Side-chain swaps in a minibinder against a MarR family regulator

The target was a MarR family transcriptional regulator from the Rhizobium/Agrobacterium group.

Target sequence: MHRNPNDPKAVFGGAIVVFARRWRMFIDEKLAESGLTDASWTPLIYLHRLGDGLLQKELAAASGLDESSLVRLIDILSQRGLLERRIDPDDRRARRLYLTDDGRQTAAAIRLQLVALENELLADFSDGDVAAVLGICEGVEAKIEKAKSEIKARG

Starting binder sequence: PKSAVLRRALARAERILRRHDRGEDGDPAEALSSARRGYDAFFNAMVYDDDVDDDDRRVARRIVRLLL

This is the structural model for those sequences.
Amino acid sequence: MHRNPNDPKAVFGGAIVVFARRWRMFIDEKLAESGLTDASWTPLIYLHRLGDGLLQKELAAASGLDESSLVRLIDILSQRGLLERRIDPDDRRARRLYLTDDGRQTAAAIRLQLVALENELLADFSDGDVAAVLGICEGVEAKIEKAKSEIKARG
Amino acid sequence: PKSAVLRRALARAERILRRHDRGEDGDPAEALSSARRGYDAFFNAMVYDDDVDDDDRRVARRIVRLLL
Repeated sequence: MHRNPNDPKAVFGGAIVVFARRWRMFIDEKLAESGLTDASWTPLIYLHRLGDGLLQKELAAASGLDESSLVRLIDILSQRGLLERRIDPDDRRARRLYLTDDGRQTAAAIRLQLVALENELLADFSDGDVAAVLGICEGVEAKIEKAKSEIKARG
Repeated sequence: PKSAVLRRALARAERILRRHDRGEDGDPAEALSSARRGYDAFFNAMVYDDDVDDDDRRVARRIVRLLL
């Protein structure tokens, strides 16, 4: 069966992928213009919200980043004075992550900038419109998770 | 109330895992997926809110440890 190019469901997947890339690129450009860190700001936001003292593997799990990618980002953020590693007093082989005062201020500034940018981008749309889009995404994600669970059960 | 999503996600995941441990119909993969979805929903709702209390952080950290 040929896909009908005028059918919204036929173009949905491709449109979402392009949209997500452009959304993230716009946010990254705006944060860079504001003088905020050029490293990935994601670890700062997660650590700020979850609180100091996370293990590196906990931050990786929380943010969805793999540990090797996170190590590189933590090194960059540490060199810029935004976070530090401290030895766990109860396990000397474990490192826990802490925001510095500058890291806390940077995370707060990023949060405010994200709020402002997203309010601007969504200003012309109703809460109902946005909720409908989120509902579709949630429904599709649930089907994806079910399919992944069935694949794992076979393997 | 703003932490209710997290607490329901954790409770659901723990309930599924308990059923699995008893040899019933619990699926550990479903439990972790449910915990991840509730965590993501909470984090997305709270990323723009300054007012995350210590109890919410504690529950969120517990879910993160389940996901390890």

All structures were computed, and each binding outcome is a prediction drawn from the modeled interface, not a measurement.

The first candidate carried the swap Y39F, and predicted binding was improved. In the binder's second helix, Y39 had rested against target Y46 and A62 and hydrogen-bonded to the A62 backbone. Phenylalanine gave up that bond but kept the packing and extended it to target L50, while binder R36 gained a hydrogen bond to the A62 backbone. This largely nonpolar patch probably suited a plain aromatic ring, with the arginine taking over the hydroxyl's role. The candidate became the parent sequence, the design on which further swaps were made.

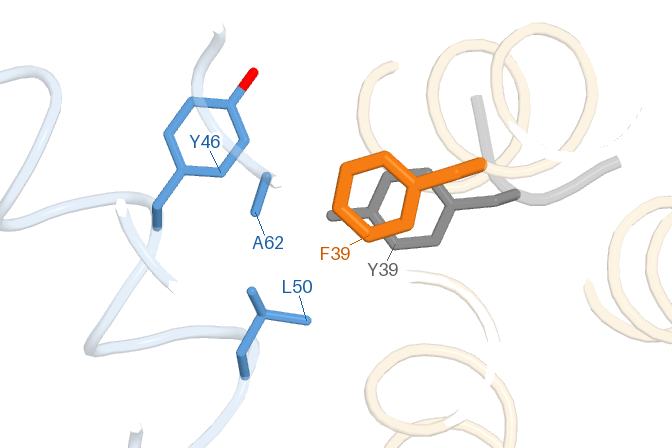
Y39F is shown with target Y46, L50 and A62, with the old side chain gray, the new one orange and target residues blue. The close-ups each come from a single predicted structure, whose polar contacts are dashed; some don't hold up in repeat predictions, and the text doesn't count them.

With R7Q, in the binder's first helix, predicted binding was greatly reduced. R7 had made no lasting contact with the target, yet the glutamine variant could not be placed on it with confidence. The swap removed a positive charge, but the contacts did not explain the result.

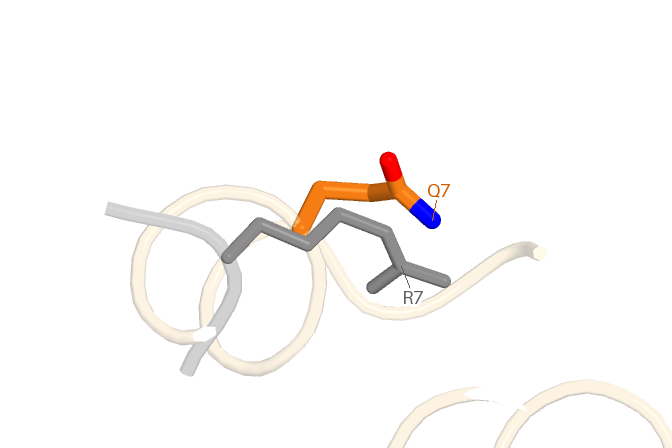
R7Q is overlaid on the parent pose, with no target residue near enough to draw.

The pair D50Q + R61I sharply reduced predicted binding. Binder D50, in the loop after the second helix, had formed a salt bridge with target R111. Binder R61, in the third helix, had hydrogen-bonded to the backbone of target L50, G51 and D52 and lain against L54. The candidate had no reliable bound arrangement. Glutamine lacks the charge for a salt bridge and the isoleucine side chain cannot donate hydrogen bonds, so either loss could have been responsible.

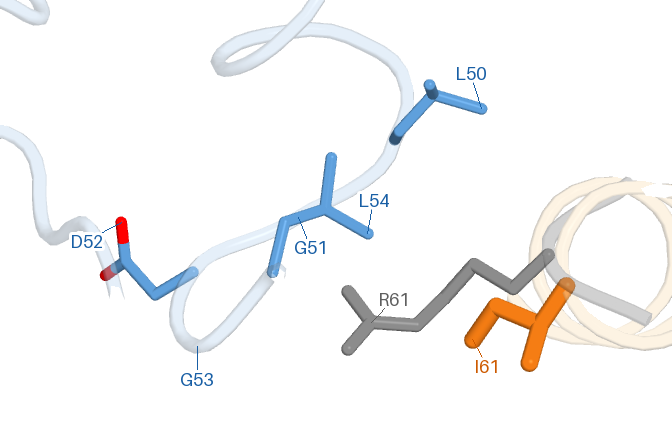
R61I is overlaid on the parent pose beside target L50, G51, D52, G53 and L54.

Next came F43L, for which predicted binding was much reduced. From the binder's second helix, F43 had nestled against target I45, Y46 and R49, and with leucine the binder's position became uncertain. Because leucine is also hydrophobic, the result suggested that this stretch of target helix needed the size and flat shape of the phenyl ring.

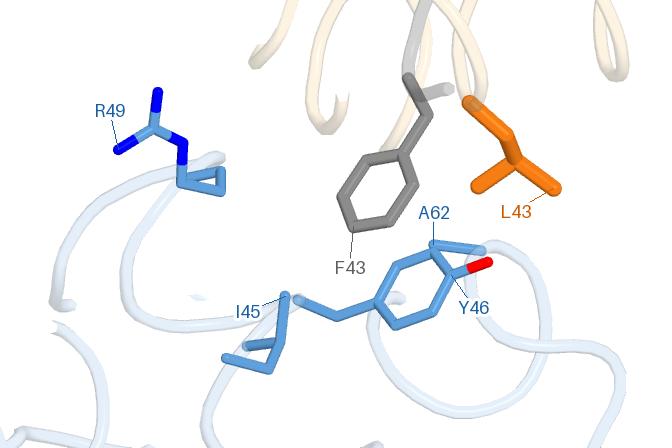
F43L is superimposed on the parent pose with target I45, Y46, R49 and A62.

Combining D27F + Y48V left predicted binding strongly reduced. The binder's loop residue D27 had only grazed target K152, whereas Y48, at the end of the second helix, had leaned on target V115 and hydrogen-bonded to E118. No dependable complex emerged. Valine has neither the reach nor the hydroxyl of tyrosine, a plausible cause, although the effect of putting phenylalanine in the loop could not be separated from it.

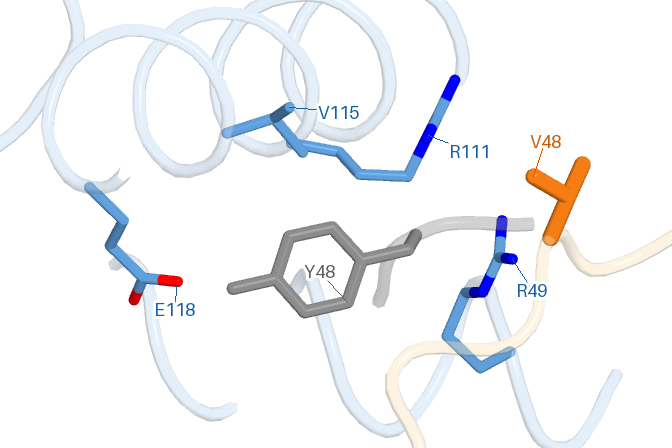
Y48V is overlaid on the parent pose near target R49, R111, V115 and E118.

When V64A was made in the binder's third helix, predicted binding was greatly reduced. The valine had fitted against target E58 and A62, and the alanine variant found no well-defined placement. Target A62 offers only a methyl group, so the branched valine may have been needed to fill the space between the helices.

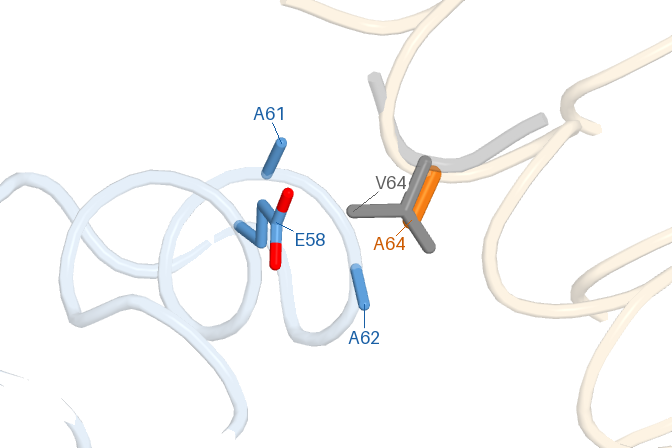
V64A is shown with target E58, A61 and A62.

The charge reversal R36E reduced predicted binding by a wide margin. In the parent sequence, this second-helix arginine had hydrogen-bonded to the backbone of target A61 and A62. The variant's binding mode was unresolved. Backbone carbonyls near the end of a helix welcome a positively charged donor, and glutamate, a negatively charged acceptor, was probably unable to serve them.

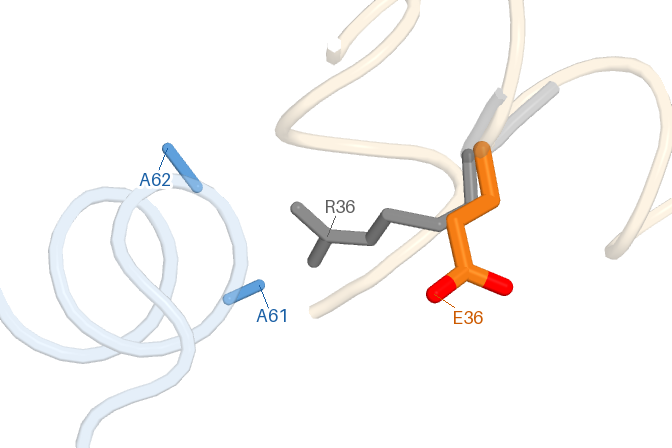
R36E is superimposed on the parent pose beside target A61 and A62.

The pair S33A + L68V greatly improved predicted binding. In the binder's second helix, A33 brushed target E145 much as serine had. At the binder's C terminus, V68 lay against target K57 and E58, as leucine had. The new contact arose elsewhere, between binder R37 and target E141. Alanine may have steadied the helix, and the shorter valine may have sat more comfortably, but the similar contacts at both sites left the size of the gain unexplained. Both swaps joined Y39F in the parent sequence.

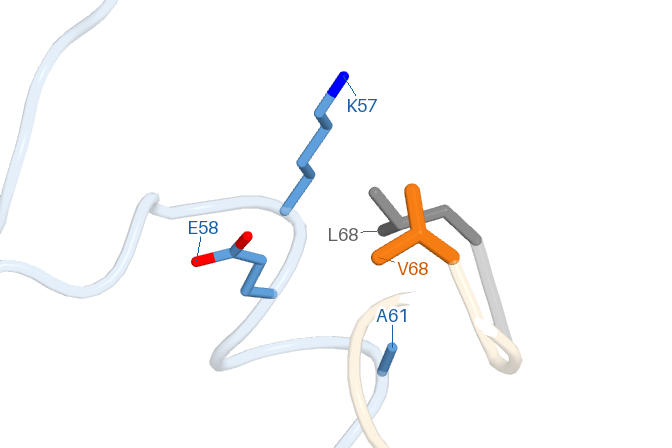
L68V is shown with target K57, E58 and A61.

For R57Y + V64A, both in the binder's third helix, predicted binding was sharply reduced. R57 had hydrogen-bonded to the backbone of target R49 and lain along R49 and L50, while V64 had met target E58 and A62. The candidate could not be positioned reliably. Since V64A alone had already been damaging in an earlier parent sequence, this result said little about tyrosine at binder position 57.

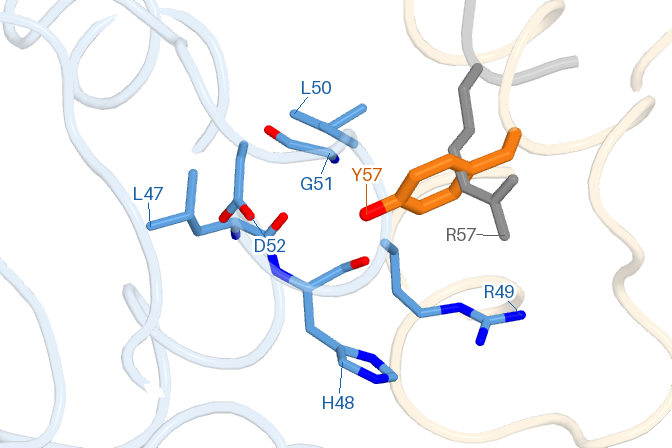
R57Y is overlaid on the parent pose with target L47, H48, R49, L50, G51 and D52.

A candidate bearing M46A + R65V showed much reduced predicted binding. Binder M46, in the second helix, had used its backbone to hydrogen-bond to target R49, and binder R65, in the third, had formed a salt bridge with target E58. The variant gave no trustworthy arrangement. Alanine could in principle keep a backbone bond, whereas valine could not keep the salt bridge, but neither swap was tested alone.

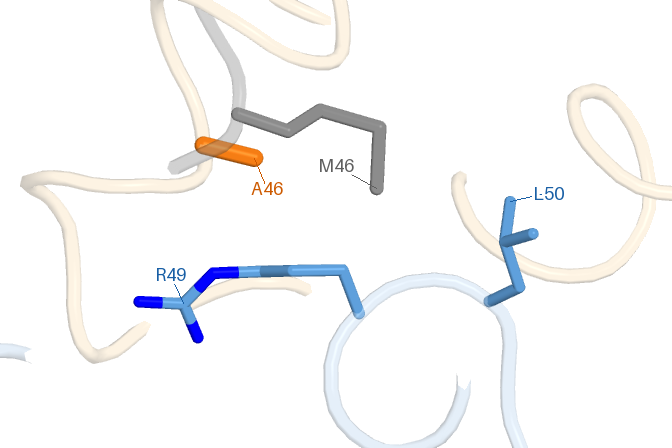
M46A is shown with target R49 and L50.

The single swap R61G greatly reduced predicted binding. It removed the binder side chain that had hydrogen-bonded to the backbone of target L50, G51 and D52 and rested on L54, and the complex was no longer well defined. Those interactions apparently outweighed the arginine's closeness to the like charge of target R96. Glycine may also have loosened the binder's third helix.

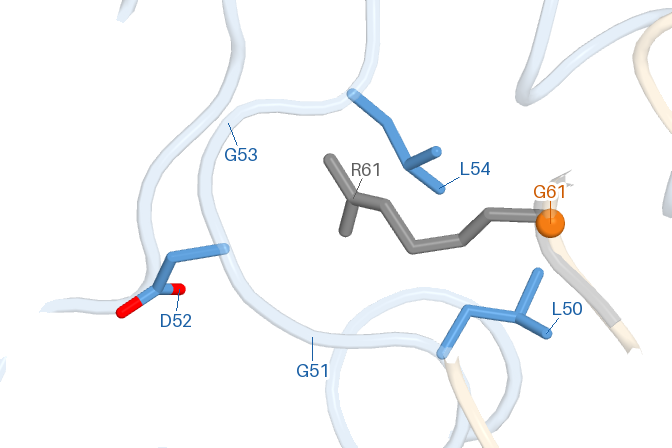
R61G is superimposed on the parent pose beside target L50, G51, D52, G53 and L54.

With V47E + R65Y, predicted binding was strongly reduced. The backbone of binder V47, in the second helix, had hydrogen-bonded to target R111, and binder R65 had paired with target E58. No convincing placement remained. Both candidates that removed this salt bridge fared poorly, which hinted that it mattered, though each carried another swap that could have done the harm.

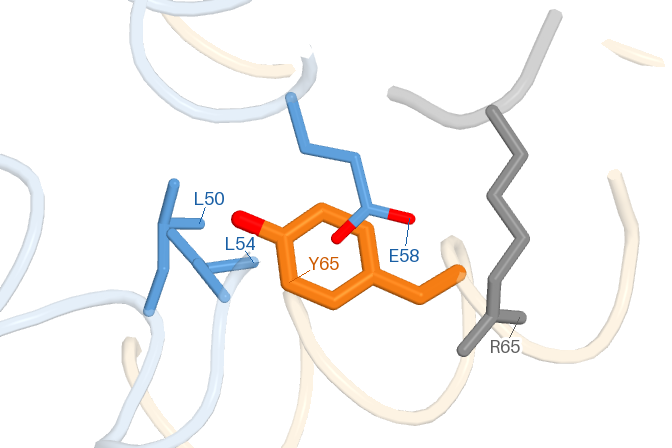
R65Y is overlaid on the parent pose near target L50, L54 and E58.

After the swaps F43W + V64R, predicted binding was greatly reduced. Binder F43 had been seated among target I45, Y46, R49 and L50, and binder V64 against target E58 and A62. The candidate lacked a clear binding mode. Both replacements were larger, so crowding at either site was a reasonable inference, and any attraction between the new arginine and target E58 was evidently not enough to compensate.

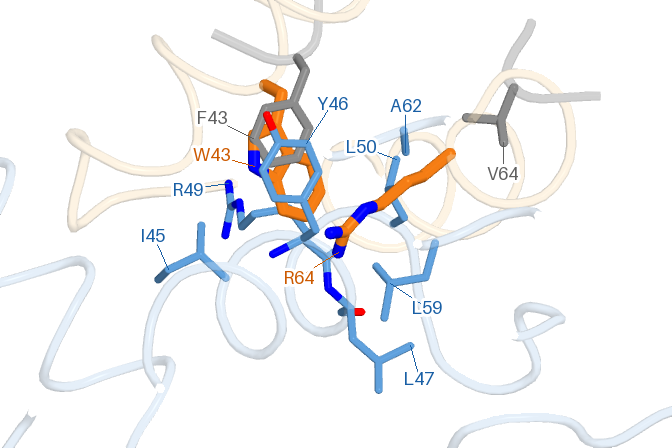
F43W + V64R is overlaid on the parent pose with target I45, Y46, L47, R49, L50, L59 and A62.

Introducing R36P into the binder's second helix reduced predicted binding severely. Proline made no persistent target contact, so the hydrogen bonds to the backbone of target A61 and A62 disappeared. Binder F39 also lost its hold on target Y46, L50 and A62. New contacts formed instead, from binder F43 to target A62, binder M46 to target L50 and binder V47 to target I45. The pattern suggested that the helix had shifted, through loss of its arginine anchor, distortion by proline, or both.

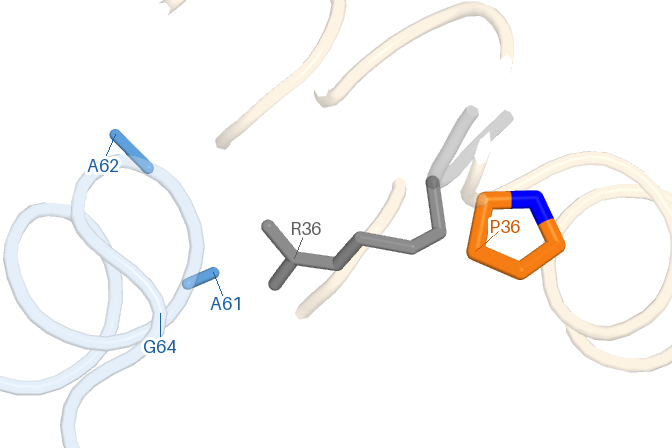
R36P is shown with target A61, A62 and G64.

The loop swap D49H left predicted binding essentially unchanged. Histidine kept the hydrogen bond from the binder's backbone to target R49, although binder R57 lost its bond to that residue's backbone. A position that worked through its main chain could presumably tolerate a different side chain. The swap was not carried forward.

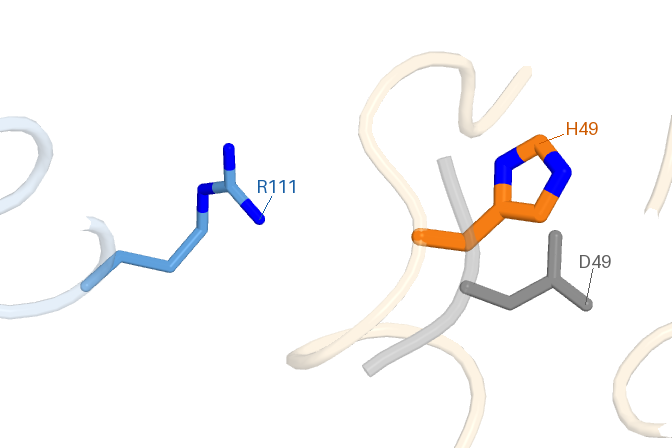
D49H is shown with target R111.

V68L restored the binder's original C-terminal residue, and predicted binding was greatly reduced. Valine had lain against target K57 and E58, while the leucine variant could not be placed with certainty. This isolated one half of the earlier S33A + L68V pair and showed that valine mattered when A33 was present. A compact side chain may have fitted better, but leucine had reached the same target residues in designs with S33, so contacts alone did not account for the difference.

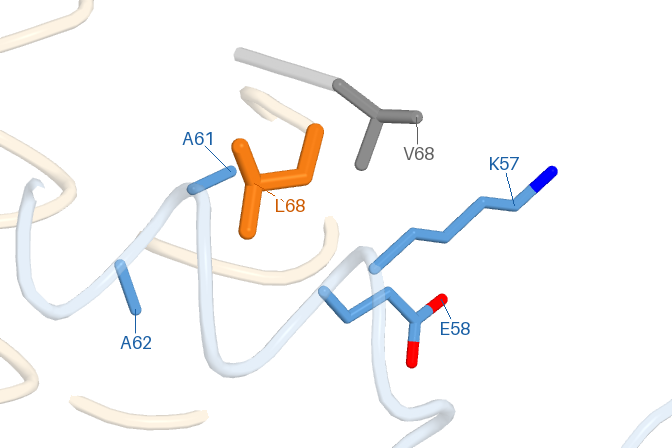
V68L is superimposed on the parent pose beside target K57, E58, A61 and A62.

For F42L + D49E, predicted binding was improved. Position 42 in the binder's second helix had no stable target contact as either phenylalanine or leucine. In the loop, E49 kept its backbone hydrogen bond to target R49 and added one to target R111, and binder R61 gained a bond to the backbone of target G53. Since the new bond at E49 came from the main chain, a small adjustment of the binder seemed likelier than direct charge pairing. Neither swap could be credited alone, and both entered the parent sequence.

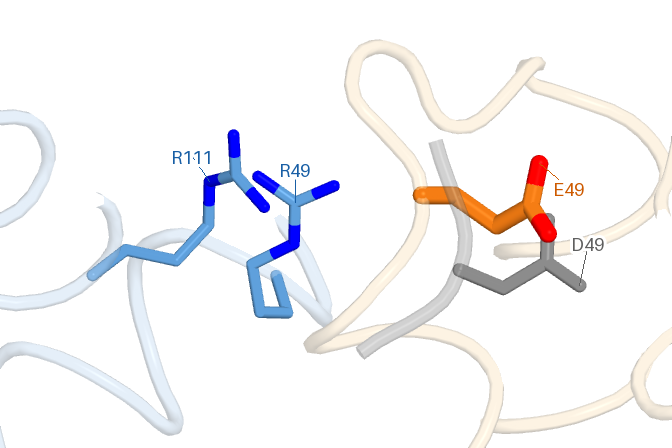
D49E is shown with target R49 and R111.

The combination F43Y + R61D sharply reduced predicted binding. Binder F43 had sat against target I45, Y46, R49 and L50, and binder R61 had bonded to the target backbone from L50 through G53. No reliable complex was obtained. Tyrosine added a hydroxyl at a mostly nonpolar site, while aspartate put a negative charge where backbone carbonyls had accepted hydrogen bonds. Either could have been harmful, and removing the like-charge pairing with target R96 did not rescue the candidate.

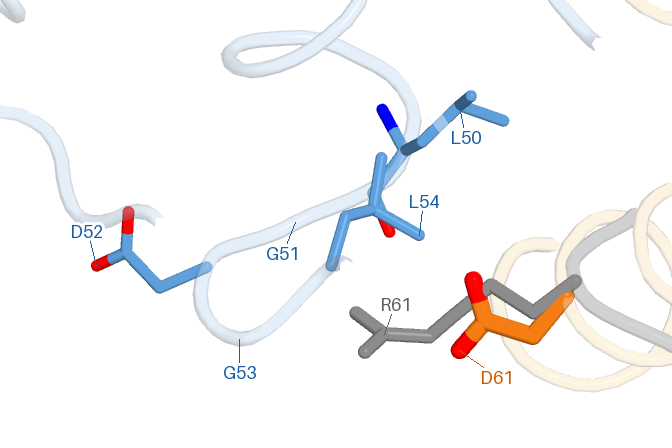
R61D is overlaid on the parent pose with target L50, G51, D52, G53 and L54.

The best design overall carried S33A + Y39F + F42L + D49E + L68V. Its predicted binding was greatly improved over the starting sequence, and its interface was modeled with confidence.

Final binder sequence: PKSAVLRRALARAERILRRHDRGEDGDPAEALASARRGFDALFNAMVYEDDVDDDDRRVARRIVRLLV

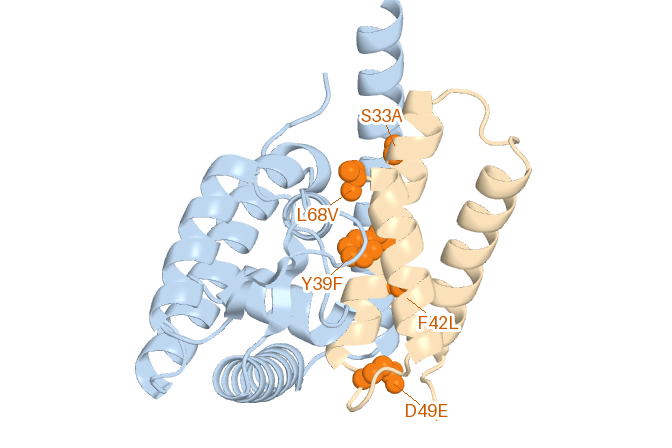
The whole final complex is shown with the target pale blue, the binder pale orange and the side chains that differ from the start as orange spheres.

Taken together, the predictions favored a closely fitted nonpolar center. Phenylalanines at binder positions 39 and 43 covered the patch formed by target I45, Y46, R49, L50 and A62, and valines at 64 and 68 lay along target K57, E58 and A62. Around this center they favored arginines at binder positions 36 and 61, donating hydrogen bonds to the target backbone at A61 and A62 and from L50 through G53, respectively. The best design also retained salt bridges from binder D50 to target R111 and from binder R65 to target E58, with binder Y48 on target V115 and E118 and binder R57 on target R49 and L50, although these positions were changed only in pairs. Binder position 49 acted through its backbone and accepted more variety.

The changes to avoid, by the same predictions, were replacing the binder's arginine at 36 or 61, shrinking F43 or V64, and lengthening V68 to leucine alongside A33. Enlarging positions 43 and 64 together was also disfavored, as were proline and glycine at the helical sites where they were tried, and R7Q despite its lack of an interface role. The modeled target preferred phenyl rings and compact branched side chains against its helices, flanked by arginines that reached its exposed backbone.